Mutations in a nanobody against the DUF448 domain-containing protein of Auritidibacter

The starting design is a 120-residue nanobody that meets its target, a DUF448 domain-containing protein from Auritidibacter, with all three CDRs and part of its framework. All structures and binding effects described here are model predictions, not experimental findings. Numbering is sequential along each chain and follows no antibody scheme.

Target sequence, possibly one domain of the protein: MGSRLPVRTCIGCRAQQETPNLVRCACDMTADTRFVVVDWQRKLPGRGAWIHPNTQCVRRAVKSGAFHRAFRTRVNAESLRAVEAEFSKVLGELNQGQESGSKI

Starting nanobody: QVQLQESGGGLVQPGGSLRLSCAASGSISRIISMGWYRQTPGNQRELVATINLAGNTDYADSLKGRFTISRENAENTVYLQMNSLKPEDTAIYYCKYHLIRRNEPGKDYWGQGTQVTVSS

Predicted starting complex, target first:
């Protein structure tokens, strides 16, 4: 029981995964902007949406309206593009130091 | 081709400490998470601890406070500091890395295991 990780469903591809293999996204429901942000530290309050950190799953989630459903509100479209860009950038930059820390 | 090399296991007395390490080498793509699991004879491999690319940690409830997972990104290495060891911590400890490429599903890679024995 306590030796098993929580399992979440990726809102992009609908696959179930242990939480370390997904990334949490949160929406600031206290702001009129309804921005979706990547919650890397799992510290942001409120409802979360879990997704594979790749562009395919983000694009599927955007096209299917999954972020709107997960947060039960119409979320800011520009912020969803920013989430996709953040995954692309972070994945490239964290490419195991073999590509060196000079990559920006 | 990814290779995981575990080290740091061995024999220790109850109350003692060990530090396990696991270094990844080869064609390392994106590491999404790293973790430690353990297995005793006749039982399934069980979670010990995980750490994700953002530094979030997860521990098996019974081990929290005694074990600490950490990582060294520049070396593609994950560590497990085990304190206050008990005979029931005796097991083979395996490291696991979950790697992902840009447009492909993630894949798990496992180490060969390192024995930890806690006995007087």
């Amino acid at each position: 029981m306590g030796s098993r990780l929580p399992v979440r469903t990726c809102i992009g591809c609908r696959a179930q995964q242990e939480t370390p293999n997904l990334v949490r996204c949160a929406c600031d429901m206290t702001a009129d902007t309804r921005f979706v942000v990547v919650d890397w530290q799992r510290k942001l309050p409120g409802r979360g949406a879990w997704i594979h950190p790749n562009t395919q799953c983000v694009r599927r989630a955007v096209k299917s309206g999954a972020f709107h459903r997960a947060f039960r509100t119409r979320v800011n479209a520009e912020s969803l593009r920013a989430v996709e860009a953040e995954f692309s950038k972070v994945l490239g930059e964290l490419n195991q130091g073999q590509e060196s820390g000079s990559k920006i | 081709q990814v290779q995981l090399q575990e080290s740091g296991g061995g024999l220790v007395q109850p109350g003692g400490s060990l530090r396990l390490s696991c270094a990844a080498s080869g064609s390392i793509s994106r590491i999404i998470s790293m973790g430690w699991y353990r297995q005793t004879p006749g039982n399934q491999r069980e979670l010990v601890a995980t750490i994700n690319l953002a530094g979030n940690t997860d521990y098996a409830d019974s081990l929290k406070g005694r074990f600490t997972i950490s990582r060294e990104n520049a070396e593609n290495t994950v560590y497990l500091q085990m304190n206050s060891l008990k005979p029931e911590d005796t097991a083979i400890y395996y490291c696991k890395y979950h790697l992902i490429r840009r447009n492909e599903p993630g894949k798990d890679y496992w180490g060969q295991g390192t024995q930890v024995t806690v006995s007087s």

In CDR1, the binder's Ser33 rests on target Pro20 and hydrogen bonds to Asn21, while Arg30 lies along a target helix. CDR2 covers the target loop from Trp40 to Arg42, with a salt bridge from binder Asp58 to that arginine. CDR3 adds another, from Lys96 to target Glu18, and framework Leu47 pairs its backbone with that of target Ser3. Each design below is made from and compared with the parent, meaning the best design so far.

R30H+Y59N leaves computed binding about where it was. The binder's Arg30 lies against Val90, Leu91 and Leu94 of the target helix, whereas the shorter histidine keeps no steady contact. Position 59, in CDR2, has no lasting contact as either tyrosine or asparagine. The arginine's packing appears dispensable, and the starting design remains the parent.

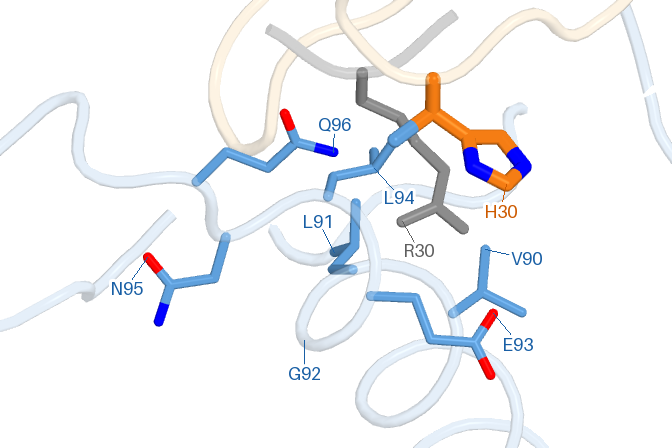
R30H near target Val90, Leu91 and Leu94, with the old side chain in gray, the new one in orange and target residues in blue. In every panel, a dashed line is a polar contact in that particular model; the description keeps to bonds found in a majority of the models.

With G26A, the modelled interaction is essentially unchanged. Neither glycine nor alanine at this CDR1 position engages the target. The pose shifts and binder His98 gains a hydrogen bond to target Gln17, but this brings no net advantage, and the mutation is not kept.

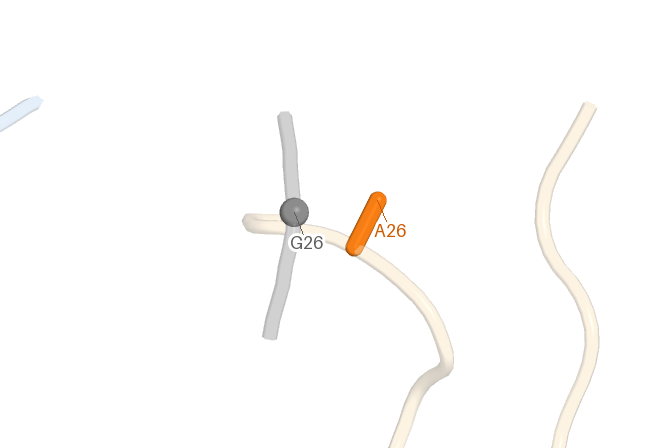
G26A, with no target residue close enough to be drawn.

Y59L is computed to be neutral. Leucine, like the tyrosine and asparagine seen at this binder position, makes no steady contact with the target. A side chain outside the interface can plausibly be aromatic, polar or aliphatic with little consequence, and Tyr59 stays.

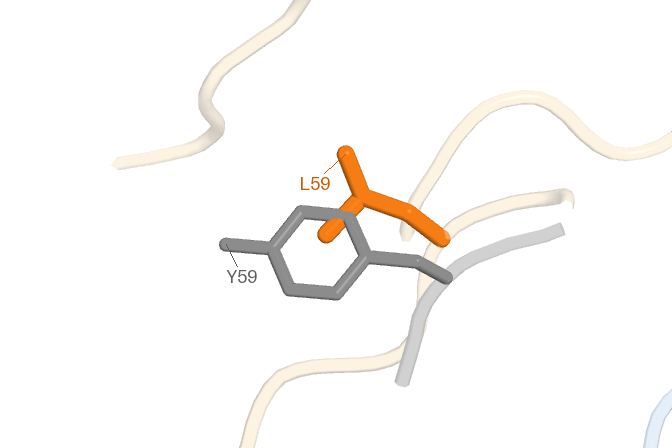
Y59L, with no target residue near enough to appear.

S33D sends computed binding sharply down. In the parent, the small Ser33 fits against target Pro20 and hydrogen bonds to Asn21. The aspartate design has no reliable pose, so its contacts cannot be read. A likely explanation is that this snug site suits a neutral hydroxyl, while a larger, charged carboxylate is costly to strip of water.

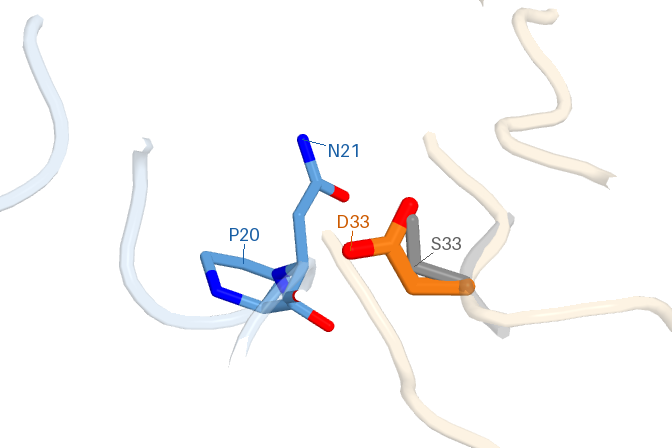
S33D laid onto the parent's pose, beside target Pro20 and Asn21.

Computed binding hardly moves with I31S. This CDR1 residue holds no steady target contact before or after the mutation. The pose shifts, and the hydrogen bond from binder Asn56 to the backbone of target Trp40 disappears without evident cost. The parent is retained.

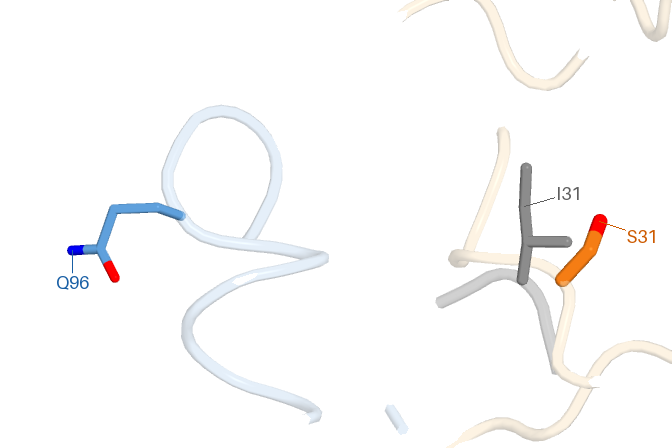
I31S and target Gln96.

E104S makes no appreciable difference to the modelled interaction. Glu104, in the binder's CDR3, only grazes target Asn54, and serine does the same. Removing the charge and shortening the side chain neither creates a contact nor sacrifices a substantial one, and the mutation is not carried forward.

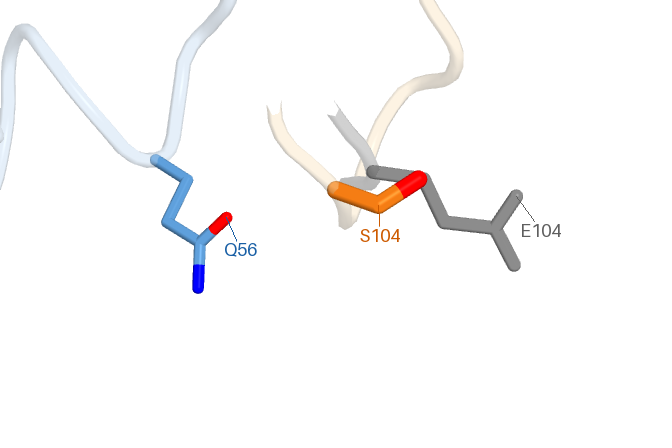
E104S and target Gln56.

S33D+A54M is computed to be strongly unfavorable. The parent's Ser33 engages target Pro20 and Asn21, and its Ala54, in CDR2, sits on target Trp40 with a backbone hydrogen bond to Gln41. The double mutant cannot be placed with confidence. Since S33D alone causes a similarly large drop, this design says little about methionine at position 54.

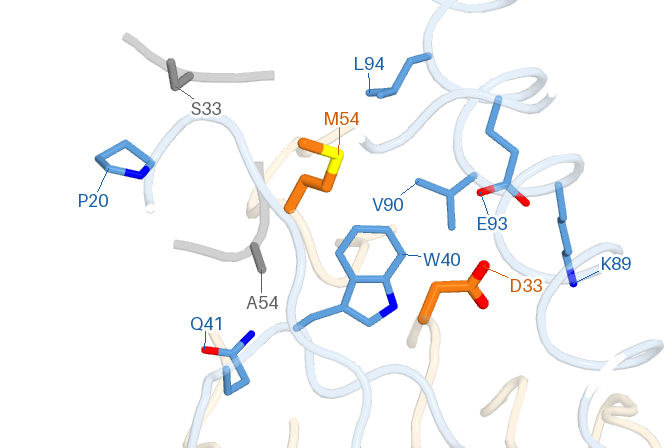
A54M and S33D, with target residues including Pro20, Trp40 and Gln41.

For A54G, the modelled interaction stays at roughly the parent's level. Glycine only brushes target Trp40 and Gln41, where alanine provides packing and a backbone hydrogen bond. Binder Asn56 also loses its bond to the Trp40 backbone. These contacts seem to contribute little in this parent, but glycine offers no gain, and Ala54 stays.

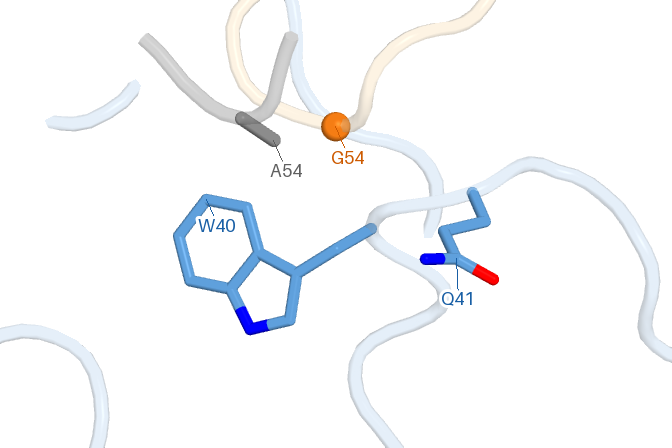
A54G next to target Trp40 and Gln41.

R30E+N56Y comes out about even in computed binding, and the pose shifts. Of the helix residues that Arg30 touches, glutamate keeps only target Leu91. In CDR2, tyrosine still lies against target Gln41 but gives up the asparagine's contact with Arg42 and its hydrogen bond to the Trp40 backbone. Neither the positive charge nor that bond looks essential, although the two mutations could mask each other. Neither is kept.

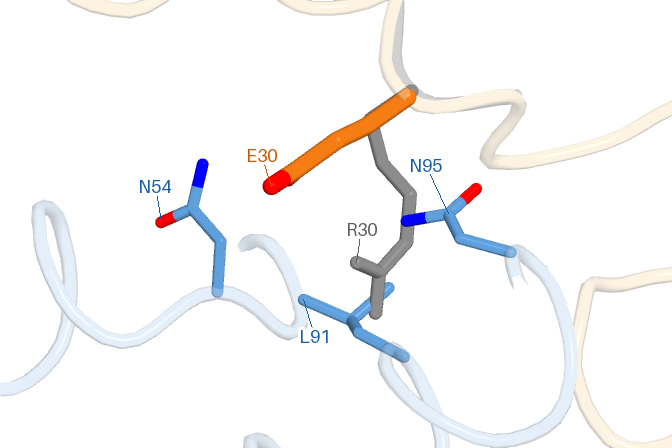
R30E, with the old binder laid onto the new pose, near target Asn54, Leu91 and Asn95.

The modelled interaction gets weaker with R30W. The parent's arginine runs along target Val90, Leu91 and Leu94, a nonpolar surface that might seem to invite tryptophan, yet the mutant has no dependable pose. Histidine and glutamate are tolerated here in their paired designs, so the trouble is more probably the bulky, rigid indole than the loss of arginine.

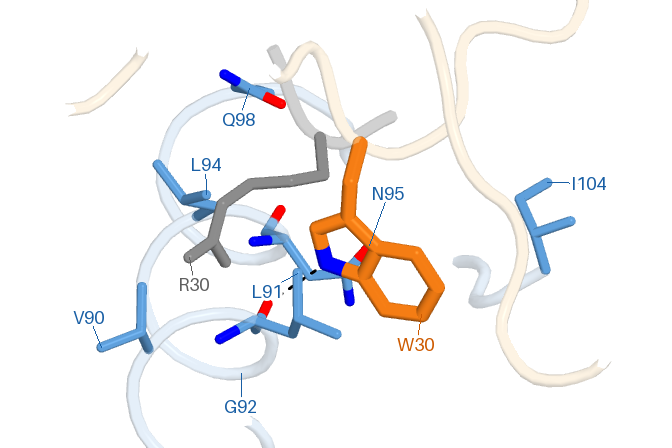
R30W among target residues including Val90, Leu91, Leu94 and Asn95.

E104G is computed to be favorable. Where the glutamate only skims target Asn54, glycine forms a hydrogen bond to it through the backbone, and the neighboring binder Pro105 comes to rest on target His52. Serine also removes the charge but brings no gain, which suggests that the benefit comes from glycine's backbone freedom or its lack of a side chain, letting CDR3 settle closer. This design becomes the parent.

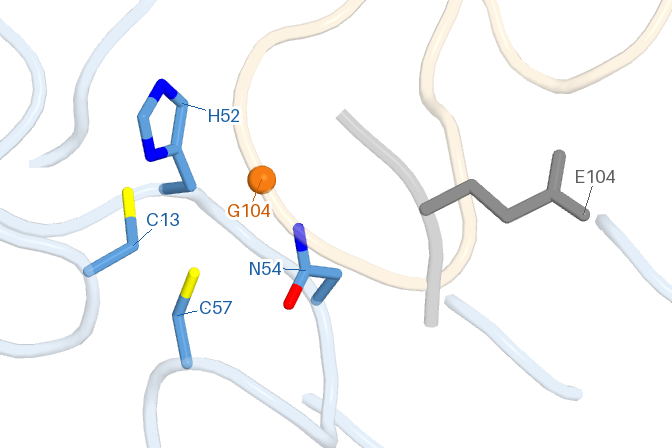
E104G, with the old binder laid onto the new pose, near target Cys13, His52, Asn54 and Cys57.

With L53F, the modelled interaction gets much stronger. The binder's Leu53, in CDR2, touches only target Trp40. Phenylalanine keeps that contact and also reaches target Val23, Pro53, Val90 and Leu94, while the adjacent binder Asn52 gains a hydrogen bond to the backbone of target Pro20. The broad, flat ring appears to fill a hydrophobic pocket between strand, loops and helix that leucine leaves partly empty. The new parent carries L53F+E104G.

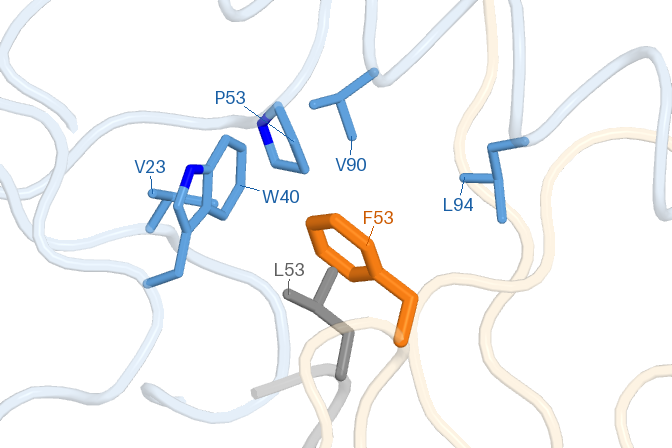
L53F amid target Val23, Trp40, Pro53, Val90 and Leu94.

Computed binding goes down steeply with I31R. In this parent, Ile31 makes only glancing contact with target Leu94, as does the arginine that replaces it. Binder Ser29 picks up a contact with target Gln98, but Asn52 loses its bond to the Pro20 backbone. The residue's own contacts do not explain so large a drop. Serine is tolerated here in the starting design, so a long, charged side chain may be disturbing the neighboring loops. Ile31 stays.

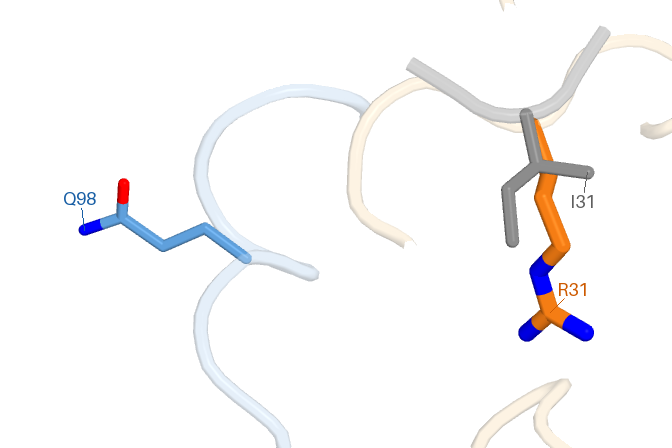
I31R and target Gln98.

R30I+A54P raises computed binding. In the current parent, Arg30 touches and hydrogen bonds to target Asn95; isoleucine gives up the bond but lies against both Leu94 and Asn95, a reasonable fit for a compact nonpolar side chain. Pro54 preserves the alanine's packing on target Trp40 and its backbone hydrogen bond to Gln41, and may stiffen CDR2. Binder Asn103 also gains a hydrogen bond to target Thr55. Neither mutation is tested alone, so the credit belongs to the pair, and both pass into the new parent.

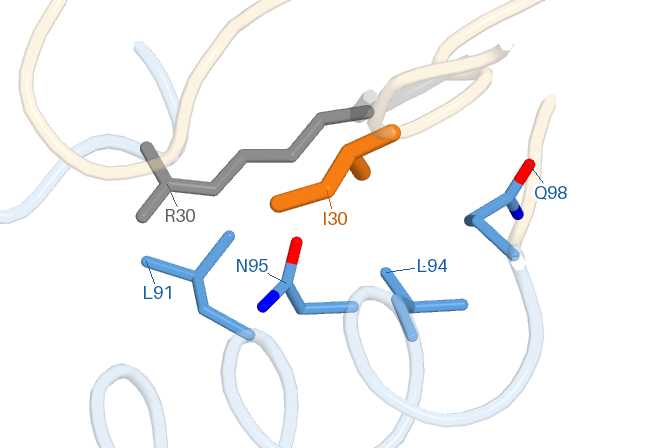
R30I beside target Leu91, Leu94, Asn95 and Gln98.

Under G26S+S33G, the modelled interaction becomes far weaker. Ser26 gains only a faint touch on target Ser102, while Gly33 loses the serine's packing on target Pro20 and its hydrogen bond to Asn21. The bonds from binder Asn52 to target Pro20 and from binder Asn103 to target Thr55 go too. New contacts do not compensate: binder Tyr37 bonds to target Glu18, and binder Asn76 and Ile100 touch target Gln98 and Pro53, respectively. Given the earlier results with G26A and S33D, losing Ser33 is the likelier cause, though this design does not isolate it. The parent stands.

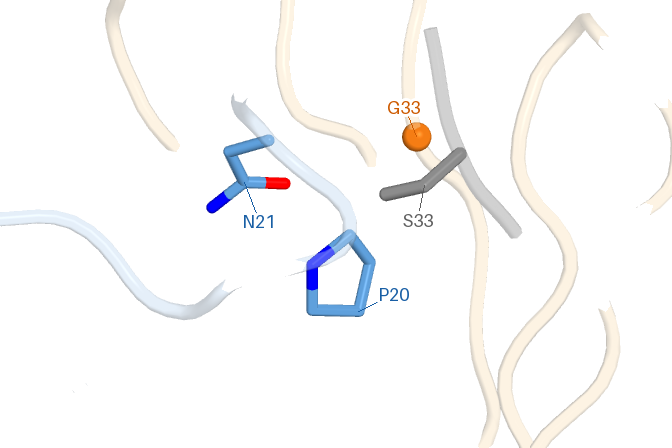
S33G facing target Pro20 and Asn21.

I30W is computed to be highly unfavorable. Tryptophan keeps the isoleucine's contacts with target Leu94 and Asn95 and adds Leu91, but binder Phe53 loses its hold on Leu94. The large indole may gain its place on the helix at the expense of the phenylalanine's fit. Tryptophan at position 30 thus lowers computed binding in two different parents, and Ile30 is retained.

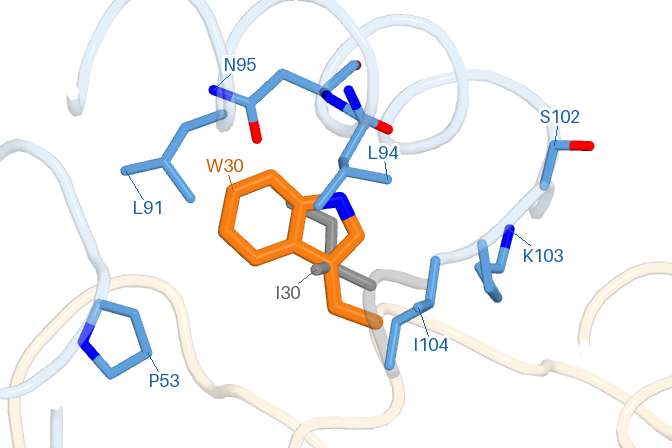
I30W with target residues including Leu91, Leu94 and Asn95.

The best design overall carries R30I+L53F+A54P+E104G. Its predicted binding is far stronger than that of the start, and its interface is modelled with confidence. In it, Arg102 of CDR3 also hydrogen bonds to the backbones of target Thr55 and Ser88 and lies against Leu91.

Final nanobody: QVQLQESGGGLVQPGGSLRLSCAASGSISIIISMGWYRQTPGNQRELVATINFPGNTDYADSLKGRFTISRENAENTVYLQMNSLKPEDTAIYYCKYHLIRRNGPGKDYWGQGTQVTVSS

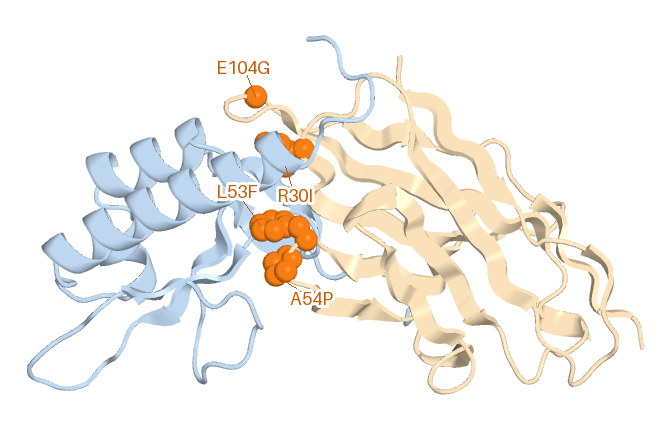
The whole final complex, with the target in pale blue, the binder in pale orange and the side chains that differ from the start as orange spheres.

For this target, the predictions favor above all a phenylalanine at binder position 53, filling the hydrophobic pocket around target Val23, Trp40, Pro53 and Leu94. They also favor a small, neutral serine at 33 against target Pro20 and Asn21, glycine at 104 beside target Asn54, and, as a pair, isoleucine at 30 on the helix and proline at 54 on Trp40. Binder Asn52 looks worth preserving, since its bond to the target Pro20 backbone appears with the largest gain and vanishes in two large losses. The salt bridges from binder Asp58 and Lys96 to target Arg42 and Glu18, and the backbone pairing of binder Leu47 with target Ser3, are present in both the starting and final designs, though untested by mutation.

The predictions argue against tryptophan at binder position 30, arginine at 31, and aspartate or probably glycine at 33, while mutations at 26 and 59 show no benefit. Added contacts appear to help when they leave the fit of Phe53 and Ser33 intact.